# Mutating an antibody Fv against prefoldin subunit alpha

The target is prefoldin subunit alpha from unclassified Candidatus Micrarchaeota: MDEKEYAYRGLQAQAMDIQQQLQSLQALMAECSAAGKALENLKSDAIFPIGSGVLVPATTRGGKVLVEIGAGLVAEKTREEARAILKAKAEKLEYAFGRAEAALKEAARRMAELESSMK

The starting Fv, numbered sequentially along its heavy (H:) and light (L:) chains, is: VH: EVQLVQSGAEVKKPGSSVKVSCKASGGTFLEYLFSWVRQAPGQGLEWMGVIGPPEDLRNYAQKFQGRVTITADESTSTAYMELSSLRSEDTAVYYCARFDEIYQAFFYWGQGTLVTVSS VL: NFMLTQPHSVSESPGKTVTISCTRSSGLISLSFVQWYQQRPGSAPTTVIYEDDERPSGVPDRFSGSIDSSSNSASLTISGLKTEDEADYYCQSDEGSGDGIVFGGGTKLTVL

All structures here are predicted, and each binding outcome comes from scoring them rather than from measurement.

## Round 1: L:Ser30 to Arg

What does arginine do at this CDR-L1 position?

Prediction: L:Ser30 to Arg is a large predicted loss. Serine packs against target Ala96 and hydrogen-bonds through its backbone to target Lys92, whereas the variant cannot be placed reliably. A long, positive side chain probably sits badly near target Lys92 and Arg99. The starting Fv remains the working design.

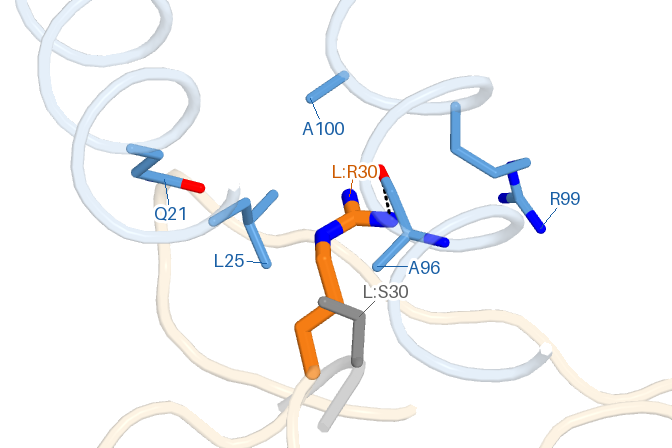
L:Ser30 to Arg, with the old side chain gray, the new one orange, and target Gln21, Leu25, Ala96, Arg99 and Ala100 blue. These views use one predicted model apiece and draw its polar contacts as dashes; the text counts only contacts that most of the models share.

## Round 2: H:Gln104 to Tyr, L:Gly96 to His

How do new rings in CDR-H3 and CDR-L3 fare?

Prediction: The pair is computed to be unfavorable and is dropped. Tyrosine rests on target Gly70 and histidine on target Glu68, but the glutamine's hydrogen bond to the target Ile69 backbone disappears, as does the bond from L:Ser30 to target Lys92. The added packing apparently fails to repay those bonds.

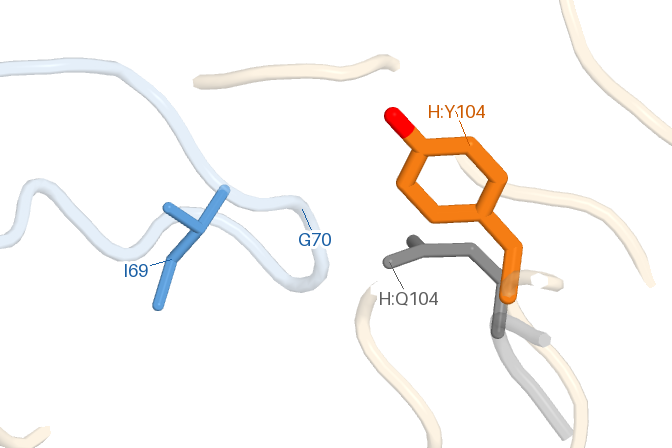
H:Gln104 to Tyr beside target Ile69 and Gly70.

## Round 3: L:Leu31 to Val, L:Phe33 to Tyr

What follows from shortening one CDR-L1 side chain and giving another a hydroxyl?

Prediction: Together these mutations are predicted to boost binding, and both enter the working design. Valine trades leucine's contacts with target Leu25 and Leu28 for target Leu93, while tyrosine keeps a ring against target Lys92. The compact valine may fit these helices better, though either mutation could be responsible.

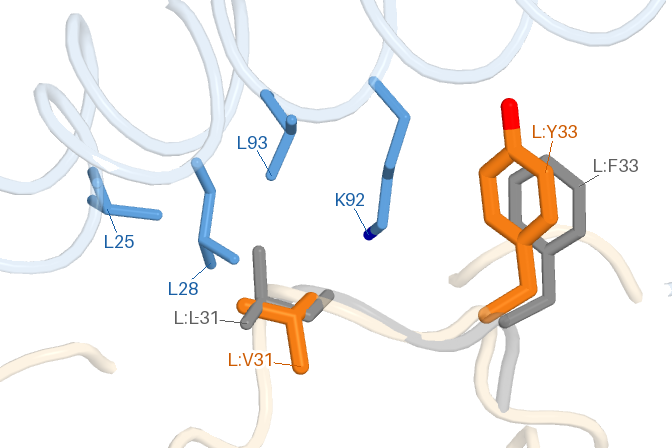
L:Leu31 to Val and L:Phe33 to Tyr among target Leu25, Leu28, Lys92 and Leu93.

## Round 4: H:Leu33 to Ile, L:Asp94 to Met

Do isoleucine in CDR-H1 and methionine in CDR-L3 suit the target?

Prediction: This variant is inferior by the score and is set aside. Leucine lies against target Leu73, which isoleucine only grazes. Methionine still meets target Gly70 but cannot make aspartate's hydrogen bond to the target Ala71 backbone. Other contacts also lapse, including the bond from H:Gln104 to target Ile69, suggesting a wider loosening.

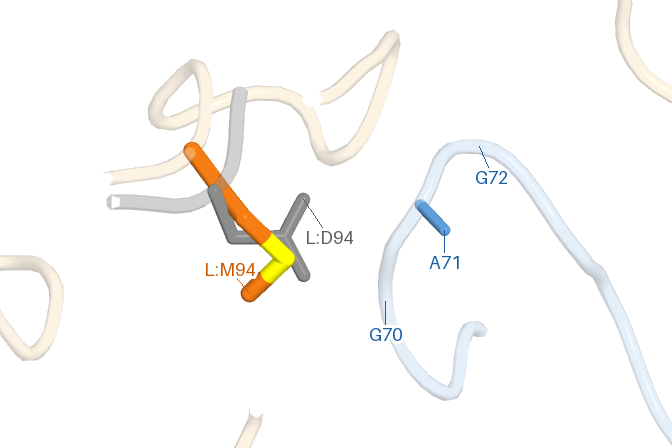
L:Asp94 to Met beside target Gly70, Ala71 and Gly72.

## Round 5: H:Leu33 to Trp, H:Asn59 to Phe

What happens with aromatic residues in CDR-H1 and CDR-H2?

Prediction: The two are predicted to diminish binding sharply, and neither is kept. Leucine contacts target Leu73, and asparagine hydrogen-bonds to the target Ala71 backbone. With the rings in place, no dependable complex emerges. They may crowd this target loop, and phenylalanine cannot supply the bond.

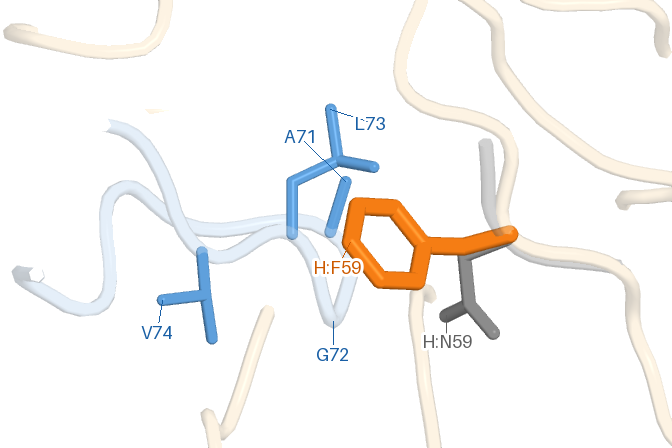
H:Asn59 to Phe, overlaid on the earlier design's pose, near target Ala71, Gly72, Leu73 and Val74.

## Round 6: H:Leu57 to Ile, L:Leu28 to Ile

Does moving a side-chain branch in CDR-H2 and CDR-L1 matter?

Prediction: The double mutation is superior by the score and is carried forward. H:Ile57 keeps target Ala75 and exchanges target Val74 for Leu73, while L:Ile28 retains target Gln21 and Leu25. Target Arg99 loses its salt bridge with L:Asp52, and its packing with framework L:Ile67 becomes a hydrogen bond to that residue's backbone. A closer fit is plausible, but neither mutation is tested alone.

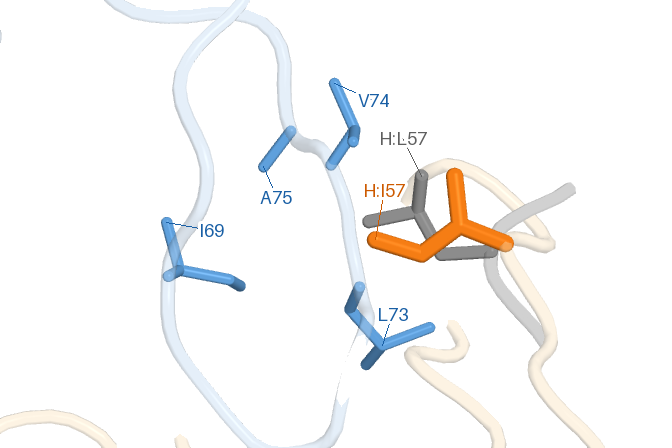
H:Leu57 to Ile beside target Ile69, Leu73, Val74 and Ala75.

## Round 7: H:Ile57 to Trp, H:Phe99 to Leu

What comes of adding bulk in CDR-H2 while trimming CDR-H3?

Prediction: The combination is a predicted loss, so the working design stands. Tryptophan reaches target Leu66 and Val74 in place of Leu73 and Ala75. Phenylalanine covers target Gly70 and Ala71, but leucine only brushes the latter. A flat ring may better match such small residues, although the tryptophan could also be the cause.

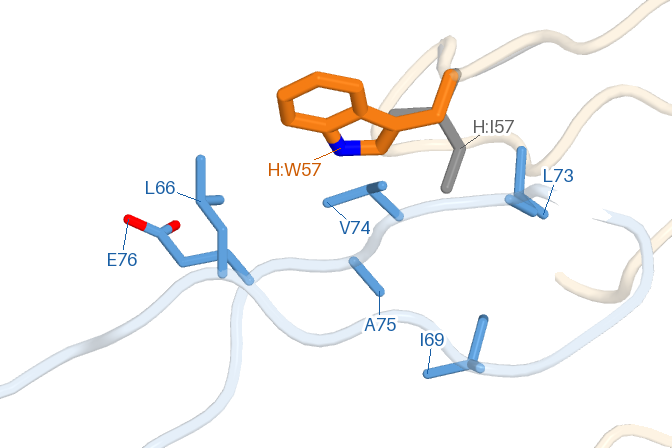
H:Ile57 to Trp near target Leu66, Leu73, Val74 and Ala75.

## Round 8: H:Glu55 to Lys, L:Asp52 to Asn

How does reversing a CDR-H2 charge and neutralizing one in CDR-L2 turn out?

Prediction: These mutations are computed to be unfavorable, and both acids stay. Glutamate packs against target Ala75, while lysine forms a salt bridge with target Glu76. Target Lys92, however, loses its salt bridge with L:Asp52 and its hydrogen bond with L:Ser30. Those losses seem to outweigh the new charge pair.

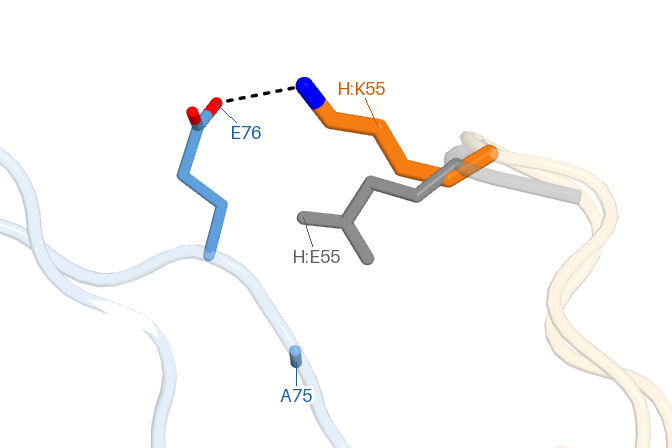
H:Glu55 to Lys beside target Ala75 and Glu76.

## Round 9: L:Ser30 to Asp

What does aspartate do at this CDR-L1 position?

Prediction: L:Ser30 to Asp is predicted to boost binding and joins the working design. It preserves serine's contacts and adds salt bridges to target Lys92 and Arg99. The latter also regains its bridge with L:Asp52 and returns to packing against L:Ile67. Charge complementarity is the likely reason, consistent with arginine's result here.

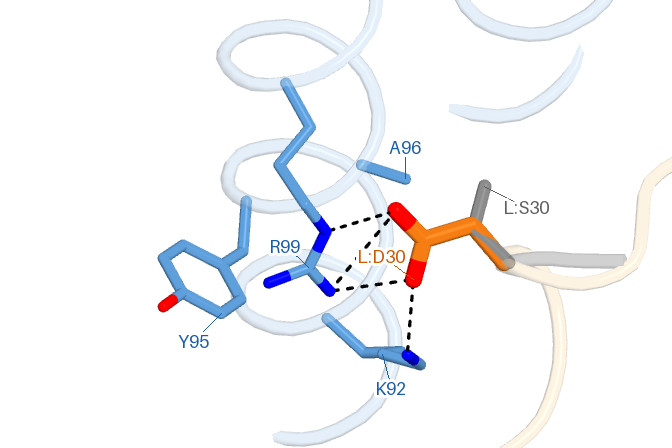
L:Ser30 to Asp facing target Lys92, Tyr95, Ala96 and Arg99.

## Round 10: H:Gln104 to Phe, L:Ile28 to Arg

How do a ring in CDR-H3 and a positive charge in CDR-L1 fare together?

Prediction: The pair is far inferior by the score and is discarded. Its position on the target is too uncertain to read contacts. Phenylalanine cannot reproduce glutamine's bond to the target Ile69 backbone, and arginine puts a charge where isoleucine meets target Gln21 and Leu25. Either could contribute.

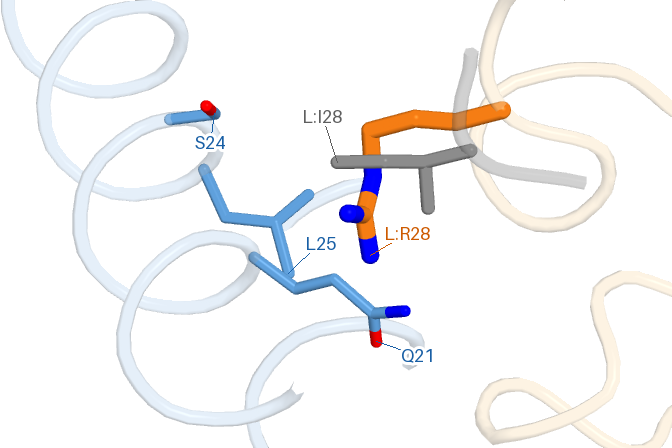
L:Ile28 to Arg near target Gln21, Ser24 and Leu25.

## Round 11: L:Gly100 to Asn

What if this CDR-L3 glycine acquires a side chain?

Prediction: Asparagine is computed to be strongly unfavorable, so glycine stays. Glycine only skims target Ala71 and Gly72, and asparagine makes no lasting contact. Although L:Gly98 gains a backbone hydrogen bond with target Gly72, L:Asp94 stops packing against target Gly70, and L:Asp30 and L:Asp52 each lose a salt bridge. Glycine may permit a loop shape that seats the light chain.

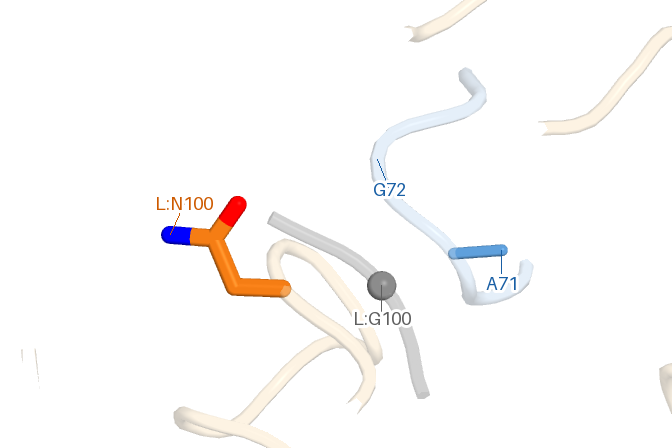
L:Gly100 to Asn beside target Ala71 and Gly72.

## Round 12: H:Glu55 to Gln

Does removing this CDR-H2 charge make a difference?

Prediction: H:Glu55 to Gln is about level by the score and is not adopted. Both residues hydrogen-bond to the backbone of target Glu76. Glutamine removes the neighboring like charge and packs against target Ala75 and Glu76, so the contacts leave the lack of gain unexplained.

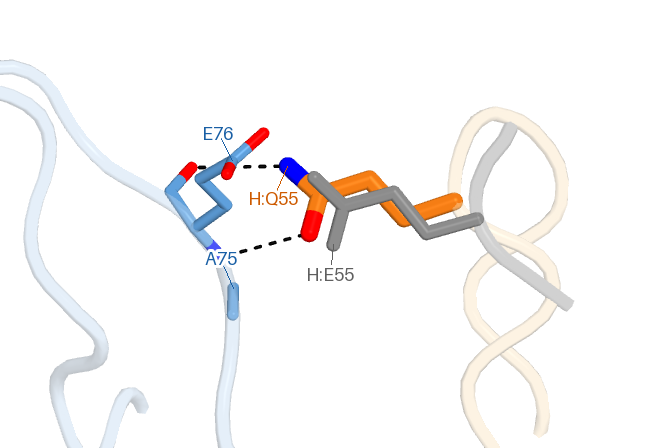
H:Glu55 to Gln beside target Ala75 and Glu76.

## Round 13: L:Ser32 to Tyr

What is the effect of a larger residue here in CDR-L1?

Prediction: Tyrosine is predicted to diminish binding, and serine remains. Both make only glancing contact with target Lys92. L:Asp52 loses its bridge to target Arg99, but that also accompanies the predicted gain in round 6, so the cause is unclear.

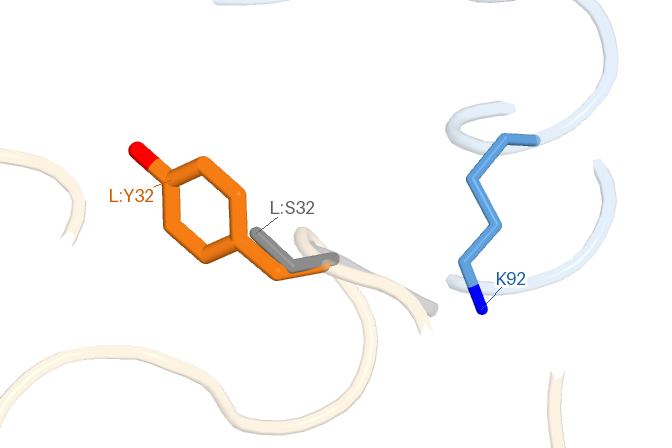
L:Ser32 to Tyr near target Lys92.

## Round 14: L:Asp30 to Ala

How does alanine compare at this CDR-L1 position?

Prediction: L:Asp30 to Ala is a predicted loss and is not kept. The backbone hydrogen bond to target Lys92 and the packing against target Ala96 survive, but both salt bridges vanish. This points to the carboxylate as the useful feature.

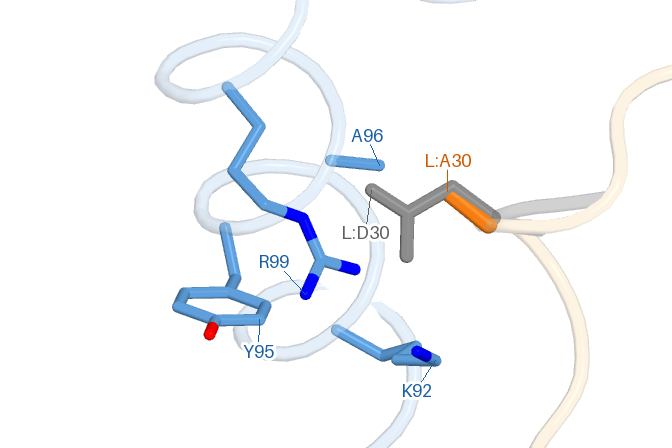
L:Asp30 to Ala facing target Lys92, Tyr95, Ala96 and Arg99.

## Round 15: L:Tyr33 to Glu

What happens when an acid replaces this CDR-L1 ring?

Prediction: Glutamate is inferior by the score, so tyrosine stays. The ring lies against target Lys92, which glutamate scarcely reaches despite its opposite charge. L:Val31 leaves target Leu93, and L:Asp30 and L:Asp52 each lose a salt bridge. The ring probably steadies the lysine and its surroundings.

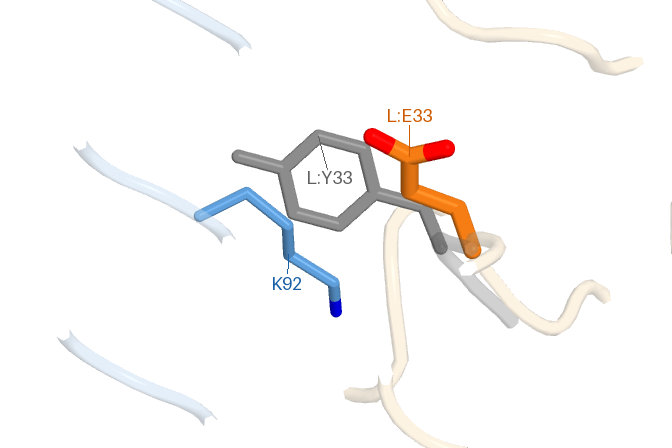
L:Tyr33 to Glu near target Lys92.

## Round 16: L:Asp30 to Asn

How does aspartate's neutral counterpart fare in CDR-L1?

Prediction: L:Asp30 to Asn is computed to be unfavorable, and aspartate is retained. Asparagine keeps the backbone bond and packing, and its side chain hydrogen-bonds to target Lys92, but it forms neither salt bridge. Since the shapes are so similar, charge appears to be what counts.

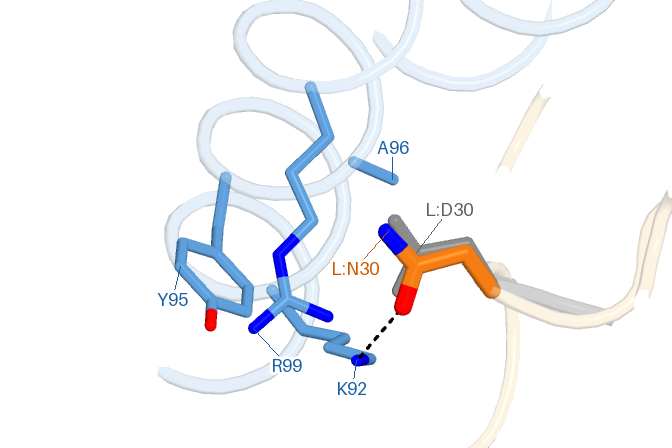
L:Asp30 to Asn facing target Lys92, Tyr95, Ala96 and Arg99.

## The resulting design

The best design is the one from round 9, a large predicted gain over the start with a confidently modelled interface. It carries H:Leu57 to Ile, L:Leu28 to Ile, L:Ser30 to Asp, L:Leu31 to Val and L:Phe33 to Tyr.

Its sequence is: VH: EVQLVQSGAEVKKPGSSVKVSCKASGGTFLEYLFSWVRQAPGQGLEWMGVIGPPEDIRNYAQKFQGRVTITADESTSTAYMELSSLRSEDTAVYYCARFDEIYQAFFYWGQGTLVTVSS VL: NFMLTQPHSVSESPGKTVTISCTRSSGIIDVSYVQWYQQRPGSAPTTVIYEDDERPSGVPDRFSGSIDSSSNSASLTISGLKTEDEADYYCQSDEGSGDGIVFGGGTKLTVL

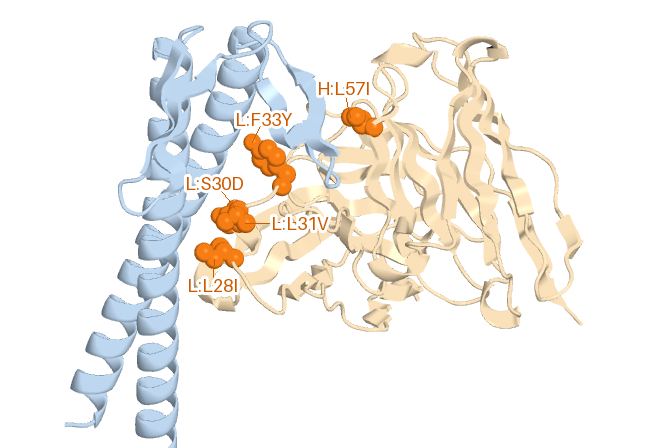
The whole final complex, with the target pale blue, the binder pale orange, and side chains that differ from the start as orange spheres.

## What this target wants from a binder

On the target's helices, the predictions favor negative charge facing Lys92 and Arg99. The clearest evidence is for L:Asp30, which outscores serine, alanine, asparagine and especially arginine; L:Asp52 bridges the same pair. They also favor a ring against target Lys92, as in L:Tyr33, and compact hydrophobic residues, L:Ile28 and L:Val31, against target Leu25 and Leu93.

Along the target's strands and loop from Ile69 to Lys77, the favored design hydrogen-bonds to the backbone through H:Asn59, H:Gln104 and L:Asp94. H:Leu33 and H:Ile57 pack against target Leu73, and H:Phe99 covers target Gly70 and Ala71. These preferences rest on paired mutations and are less certain. H:Glu101 adds a salt bridge to target Lys77, though it is never varied.

The predictions argue against trading those backbone bonds for hydrophobic bulk, putting tryptophan beside target Leu73, or enlarging L:Ser32 or L:Gly100, even though those two small residues hardly contact the target.